Student: A tyrosine, with its broad ring and hydroxyl tip, sits in a loop of this target just after an aspartate and a glycine. The protein is a DUF4180 domain-containing protein from Thioclava, and the binder is a nanobody.

The target sequence is MIEKMDNAPGGITGFEVSGTVLAHDVTEALRVVAPSDRLLVQVAPRFDGYMAELVGGMRRACRDGQAERCALIVPKDMRSEATMQGEGDGFRVFTARDEAERWLAA

The starting nanobody is QVQLVESGGGLVQPGGSLRLSCAASGFTFSSYNMNWYRQVPGQGLEWVTSINTDGSTYYADSVKGRFTVSRDNPKSTVSLQMNSLKPEDTGVYYCMARGRYPRREMHWGQGTQVTVSS

Tutor: That tyrosine is the target's Y50. We number each chain sequentially, without an antibody scheme, and substitutions always refer to the binder. Nothing here is measured in a lab: the structures and all the effects are computed. The starting nanobody has no reliable predicted position on the target.

Student: Is a colleague right to think that R98Y with R104T binds more poorly than the starting design?

Tutor: Yes, predicted binding is weaker. Both substitutions remove positive charges from CDR3, the third binding loop. Neither design docks convincingly, so contacts cannot tell us why.

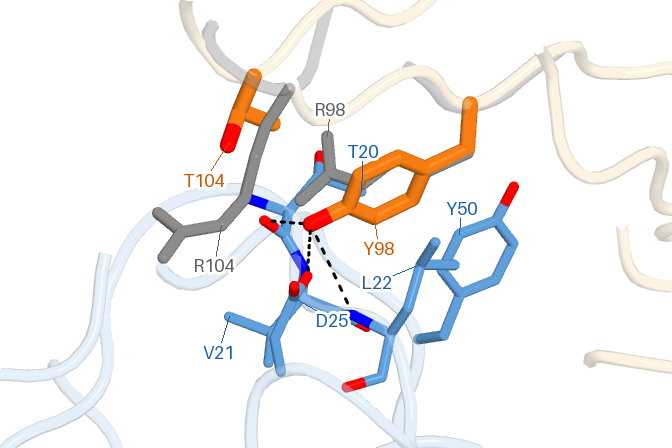
R104T and R98Y near target L22, D25 and Y50, with the old binder laid onto the new pose; old side chains are gray, new ones orange and target residues blue. Here and below, any dashes link polar atoms that lie close in one sampled model; the text follows the consensus of the predictions, so the two can differ.

Student: Is binding impaired by Y58Q, R100H and Y101Q together?

Tutor: Yes, it is predicted to be impaired. Tyrosines in CDR2 and CDR3 become glutamines, and a CDR3 arginine becomes histidine. The pose remains uncertain, leaving no contacts to interpret.

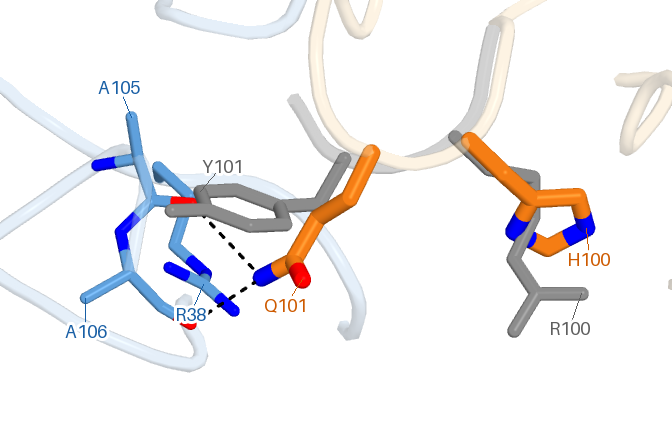
Y101Q and R100H near target R38, A105 and A106, with the old binder laid onto the new pose.

Student: Is the effect of N52S with Y101W on affinity positive, negative or null?

Tutor: About null, as computed. A smaller polar residue in CDR2 and a larger ring in CDR3 still give no dependable pose, so we keep the starting design.

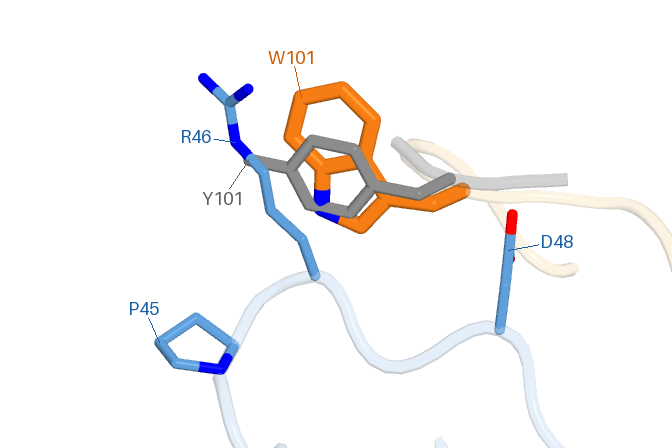
Y101W near target P45, R46 and D48.

Student: Does the variant with N52V and Y101K bind better or more poorly than the start?

Tutor: More poorly, the prediction says. The same positions now hold a branched hydrophobic residue and a flexible cation. With no settled pose, the cause is unclear.

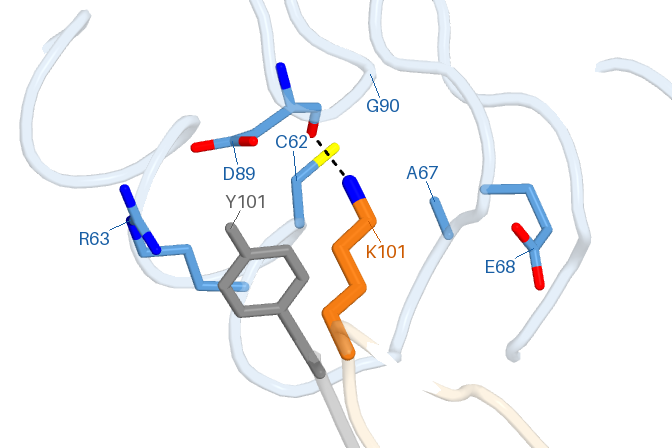
Y101K near target R63, E68 and D89, with the old binder laid onto the new pose.

Student: Do Y58R, R100N and Y101I impair binding?

Tutor: Yes, modelled binding declines. Two rings are lost and a positive charge moves from CDR3 to CDR2, but again there is no trustworthy interface to explain the result.

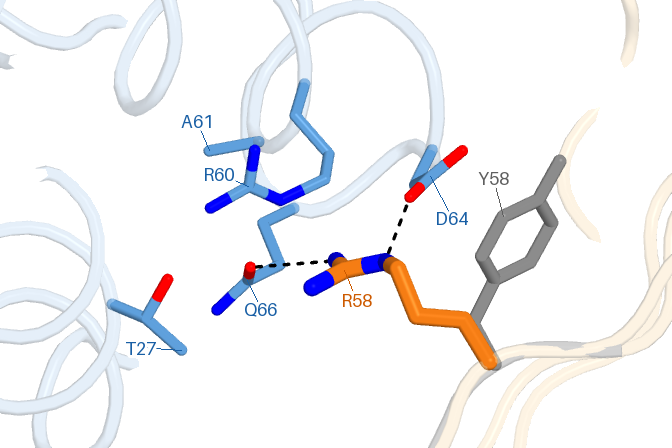
Y58R near target R60, D64 and Q66, with the old binder laid onto the new pose.

Student: What is the effect of N33Q, Y101W and M106I on affinity?

Tutor: Positive, by prediction, and this becomes the best design so far. A credible pose appears. In CDR1, Q33 rests against the target's Y50. In CDR3, W101 lies against the target's R46 and hydrogen-bonds through its backbone to D48, while I106 grazes target S80 and E81. A broad indole suits an arginine's side chain, but Y101W brought no gain alongside N52S, so we cannot credit it alone.

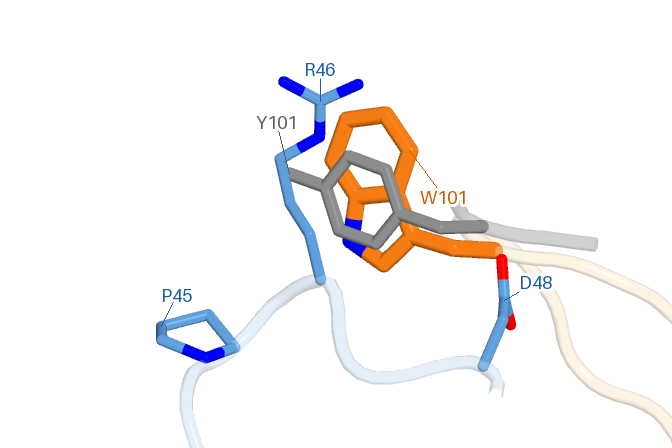
Y101W beside target P45, R46 and D48.

Student: A colleague expects R98A, R100F and I106M to bind more poorly than the best design so far. Is that so?

Tutor: Yes, predicted binding is far weaker. In the best design so far, the binder's R98 forms a salt bridge with target E81, hydrogen-bonds to the G49 backbone and leans on M78. Alanine cannot supply that charge or reach, which may be why the pose dissolves. R100 and I106 make only slight contacts, though their replacements could also matter.

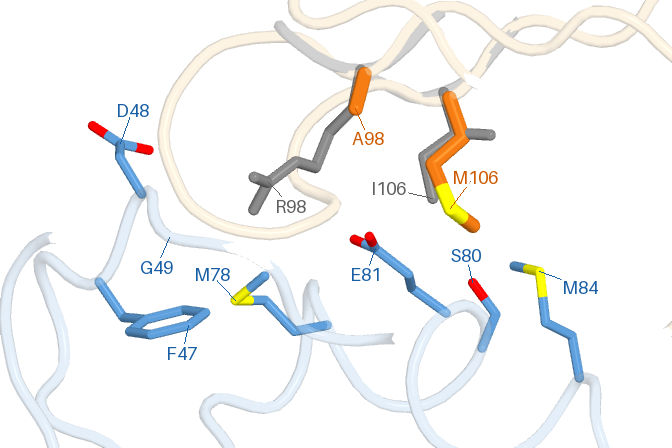
R98A and I106M near target G49, M78 and E81, with the variant laid onto the earlier pose.

Student: Is binding impaired by S56E, Y58F and P102Y?

Tutor: Yes, severely in the prediction, and no firm pose remains. The binder's Y58 normally sits against target L22 and Y50, while S56 brushes target Y50 and P102 brushes D77. Phenylalanine keeps the ring, so the trouble could be the missing hydroxyl, the new negative charge or a looser CDR3 without proline.

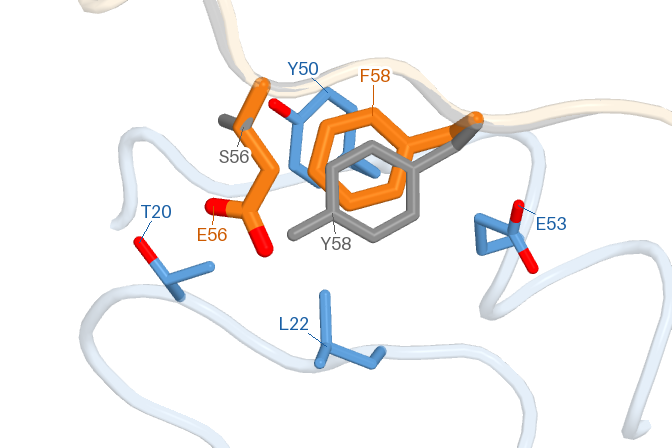
Y58F and S56E near target L22, Y50 and E53, with the variant laid onto the earlier pose.

Student: Are R103S and R104N, taken together, positive, negative or null for affinity?

Tutor: Strongly negative, as modelled. The binder's R104 hydrogen-bonds to the target backbone at P45 and F47, pairs with D77 and lies against M78, whereas R103 only skims D77. Asparagine is short and neutral, so it probably cannot maintain that network. The variant loses its defined pose.

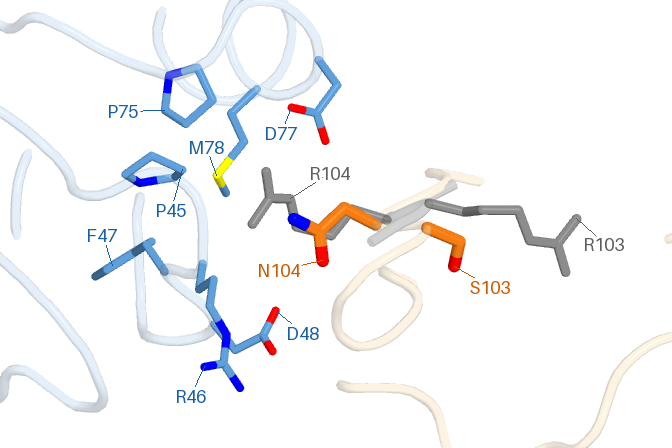
R104N and R103S near target P45, F47, D77 and M78, with the variant laid onto the earlier pose.

Student: Would you expect Y59P, M96I and P102K to bind better or more poorly?

Tutor: The predicted binding is much poorer, with no reliable docking. The original residues touch the target only lightly: Y59 at E53, M96 at E81 and M84, and P102 at D77. Those contacts explain little, though adding one proline and removing another might reshape the backbone.

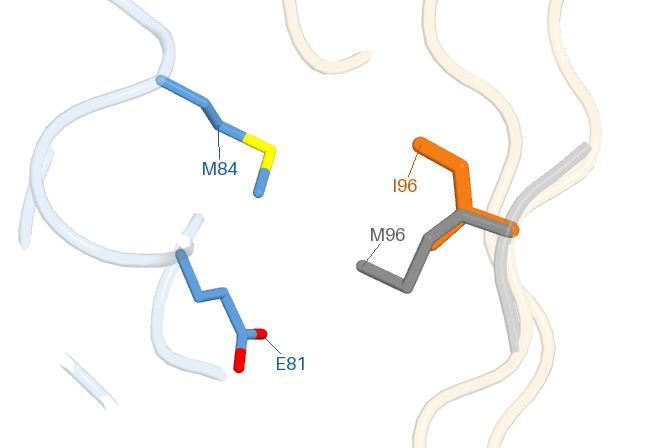
M96I near target E81 and M84, with the variant laid onto the earlier pose.

Student: Does binding suffer with R103V, R104P and I106P?

Tutor: Yes, the computed loss is large, and the pose becomes uncertain. Proline cannot reproduce R104's salt bridge to target D77 or its hydrogen bonds to the target backbone. Positions 103 and 106 offer little direct contact, but two new prolines may also distort CDR3.

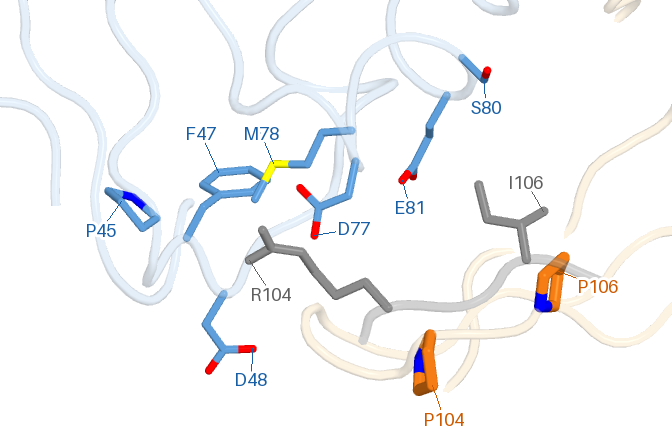
R104P and I106P near target F47, D77, M78 and E81.

Student: Is the effect of T28D with N52G positive, negative or null?

Tutor: Strongly positive in the prediction, making this the best design so far. Position 28, in CDR1, has no consistent target contact before or after. In CDR2, N52 hydrogen-bonds to and rests on the target's Y50, while G52 scarcely reaches it. The binder's R98 also loses its packing against target M78. The contacts therefore don't explain the gain. Glycine might relieve crowding or backbone strain, but its effect cannot be separated from that of T28D.

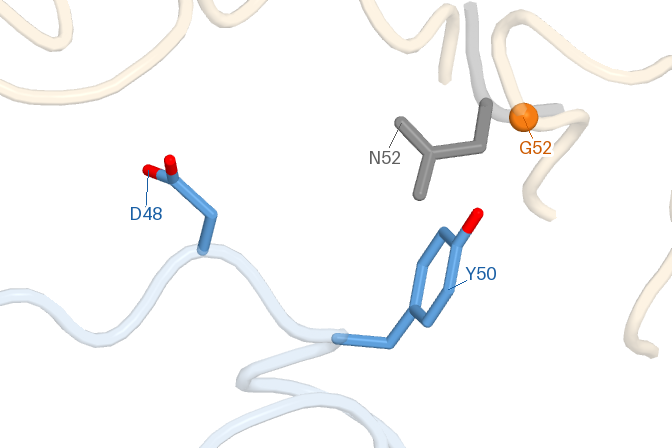
N52G beside target D48 and Y50.

Student: My colleague thinks R103F alone weakens binding relative to the best design so far. Do you agree?

Tutor: Yes, predicted binding falls sharply, and the pose is no longer dependable. R103 merely grazes the target's D77, so direct contact hardly accounts for this. Its charge may help near an acidic surface, or it may support the shape of CDR3.

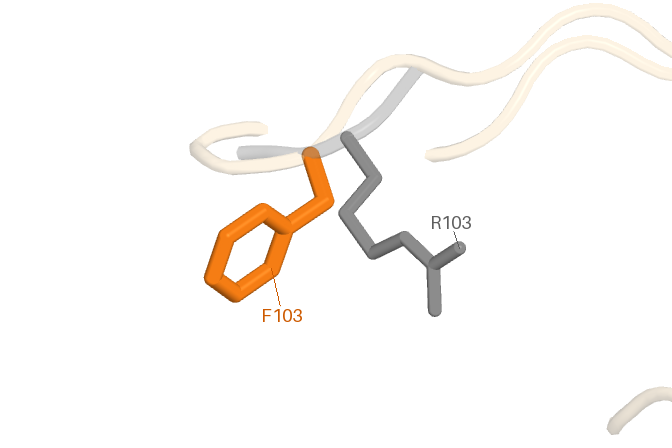
R103F, with no target residue close enough to be drawn.

Student: Is binding impaired by S50G and R98I?

Tutor: Yes, heavily, according to the prediction, with no convincing pose left. The binder's R98 by now forms salt bridges with both D48 and E81 of the target and hydrogen-bonds to the G49 backbone. Isoleucine would put a nonpolar group between those acids. Glycine also removes the CDR2 serine side chain lying against target Y50, so both changes may contribute.

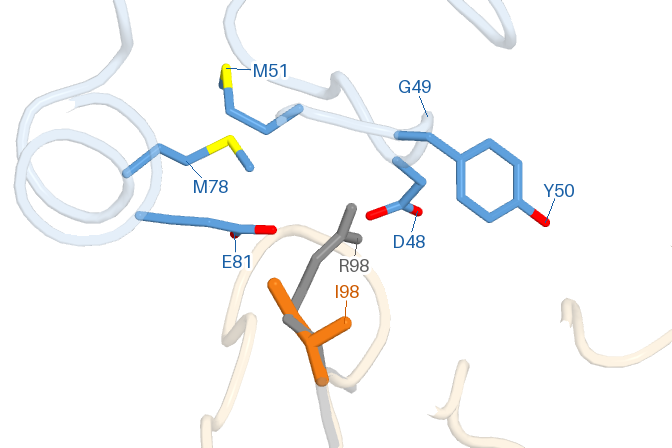
R98I near target D48, G49 and E81, with the variant laid onto the earlier pose.

Student: Which way do Y58K, R100Q and R103P move affinity, if at all?

Tutor: Far downward, as computed, and the docking turns uncertain. Lysine lacks the flat ring that Y58 sets against target L22, Y50 and E53. The two arginines only brush target D48 and D77, yet R103F shows that position 103 is sensitive by itself, so several explanations fit.

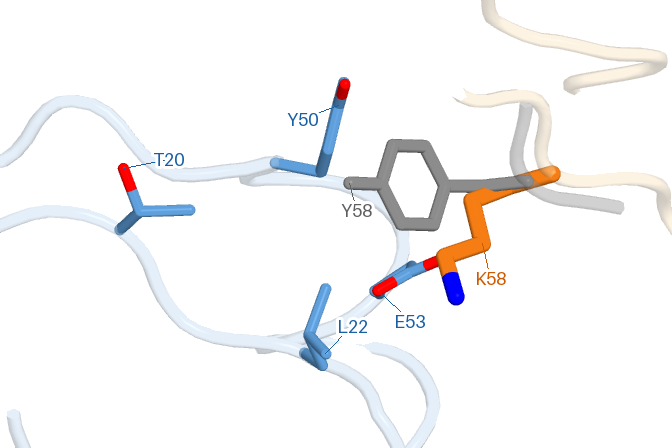
Y58K near target L22, Y50 and E53.

Student: Does the variant with G99F, R100S and R104K bind more poorly than the best design so far, or better?

Tutor: Much more poorly, by prediction, and it has no settled pose. Lysine keeps R104's charge, but lacks the forked guanidinium group suited to engaging target D77 and the P45 and F47 backbone together. G99 and R100 make only glancing contact with target D48, though a ring in place of glycine could disrupt the loop.

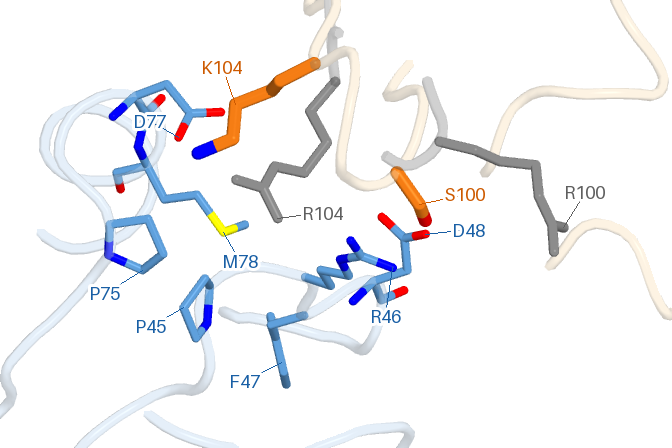
R104K and R100S near target F47, D48 and D77, with the variant laid onto the earlier pose.

Student: Is binding impaired by S50I?

Tutor: Not at all; predicted binding is enhanced, and this is now the best design so far. Both serine and isoleucine lie against the target's Y50, but isoleucine offers more nonpolar surface, which plausibly suits the ring better. The binder's M96 and I106 also gain packing against target E81, while its W47 loses a backbone hydrogen bond to target Q85. With only one substitution, the credit is clear.

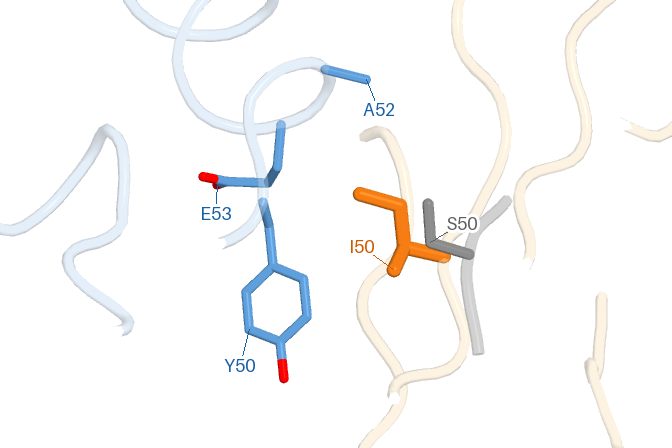
S50I beside target Y50, A52 and E53.

Student: Are Q33N, I50S and W101Y together positive, negative or null?

Tutor: Strongly negative in the modelled affinity, although the complex still has a pose. Q33 hydrogen-bonds to the target's G49 backbone and rests on Y50, whereas the shorter N33 only skims D48. The binder's S50 still meets target Y50, but reverses a favorable substitution. Y101 keeps tryptophan's contacts with target R46 and D48 and adds P45. The binder's R100 gains a salt bridge to D48 as R98 loses its own, and both M96 and R98 stop packing against target E81. The changes at 33 and 50 look the likelier causes.

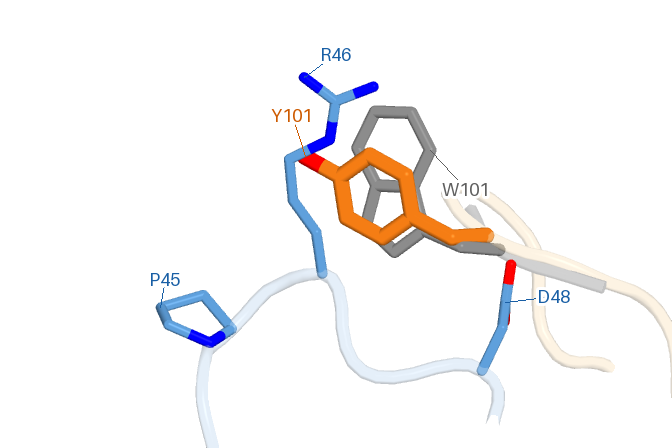
W101Y beside target P45, R46 and D48.

Student: Is it true, as my colleague thinks, that Y58G with R104K binds more poorly?

Tutor: Yes, predicted binding is far weaker, with no reliable pose. Glycine removes the ring lying against target L22 and Y50. Lysine replaces an arginine that bonds to target P45, F47 and D77 and packs against P75 and M78. Either loss could be responsible.

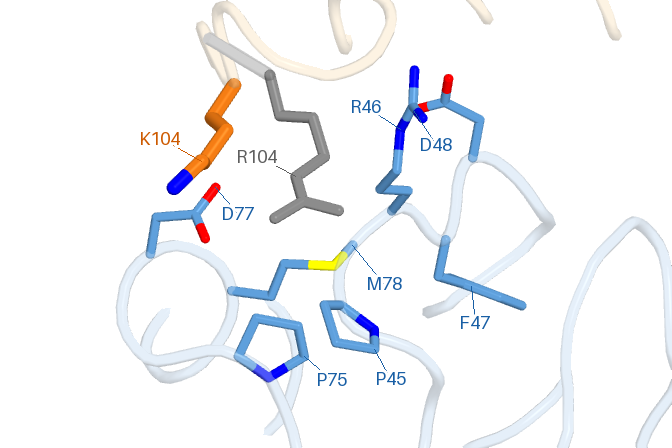
R104K near target P45, F47, P75 and D77, with the variant laid onto the earlier pose.

Student: Which design is best overall?

Tutor: The one carrying T28D, N33Q, S50I, N52G, Y101W and M106I. It has a well-defined modelled interface and is predicted to bind far better than the start.

Its sequence is QVQLVESGGGLVQPGGSLRLSCAASGFDFSSYQMNWYRQVPGQGLEWVTIIGTDGSTYYADSVKGRFTVSRDNPKSTVSLQMNSLKPEDTGVYYCMARGRWPRREIHWGQGTQVTVSS

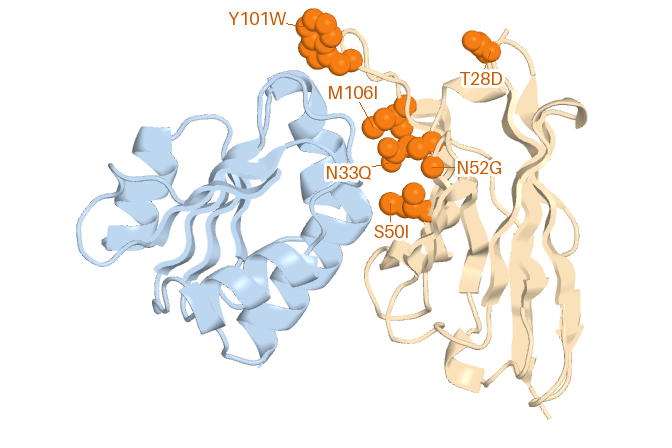
The whole final complex, with the target pale blue, the binder pale orange and side chains that differ from the start as orange spheres.

Student: What does this target want from a binder?

Tutor: The predictions favor surrounding the target's Y50 with a glutamine at 33 that also reaches the G49 backbone, a hydrophobic isoleucine at 50 and a tyrosine at 58. Glycine at 52 and aspartate at 28 are favored as a pair, for reasons that remain unclear.

In CDR3 they favor arginine at 98, between target D48 and E81, and at 104, joining target D77 to the P45 and F47 backbone. A large ring at 101 covers target R46, and M96 and I106 lie against E81. The framework contributes too: the binder's Y37, L45 and W108 gather around target M84, and its W47 meets target A52, E53 and Q85, though these framework positions are never varied.

The predictions argue against replacing Y58, R98 or R104, even conservatively, and against new prolines in the binding loops, with the caution that those substitutions always come in combinations. They also favor keeping R103, whose slight contact understates the predicted cost of exchanging it for phenylalanine.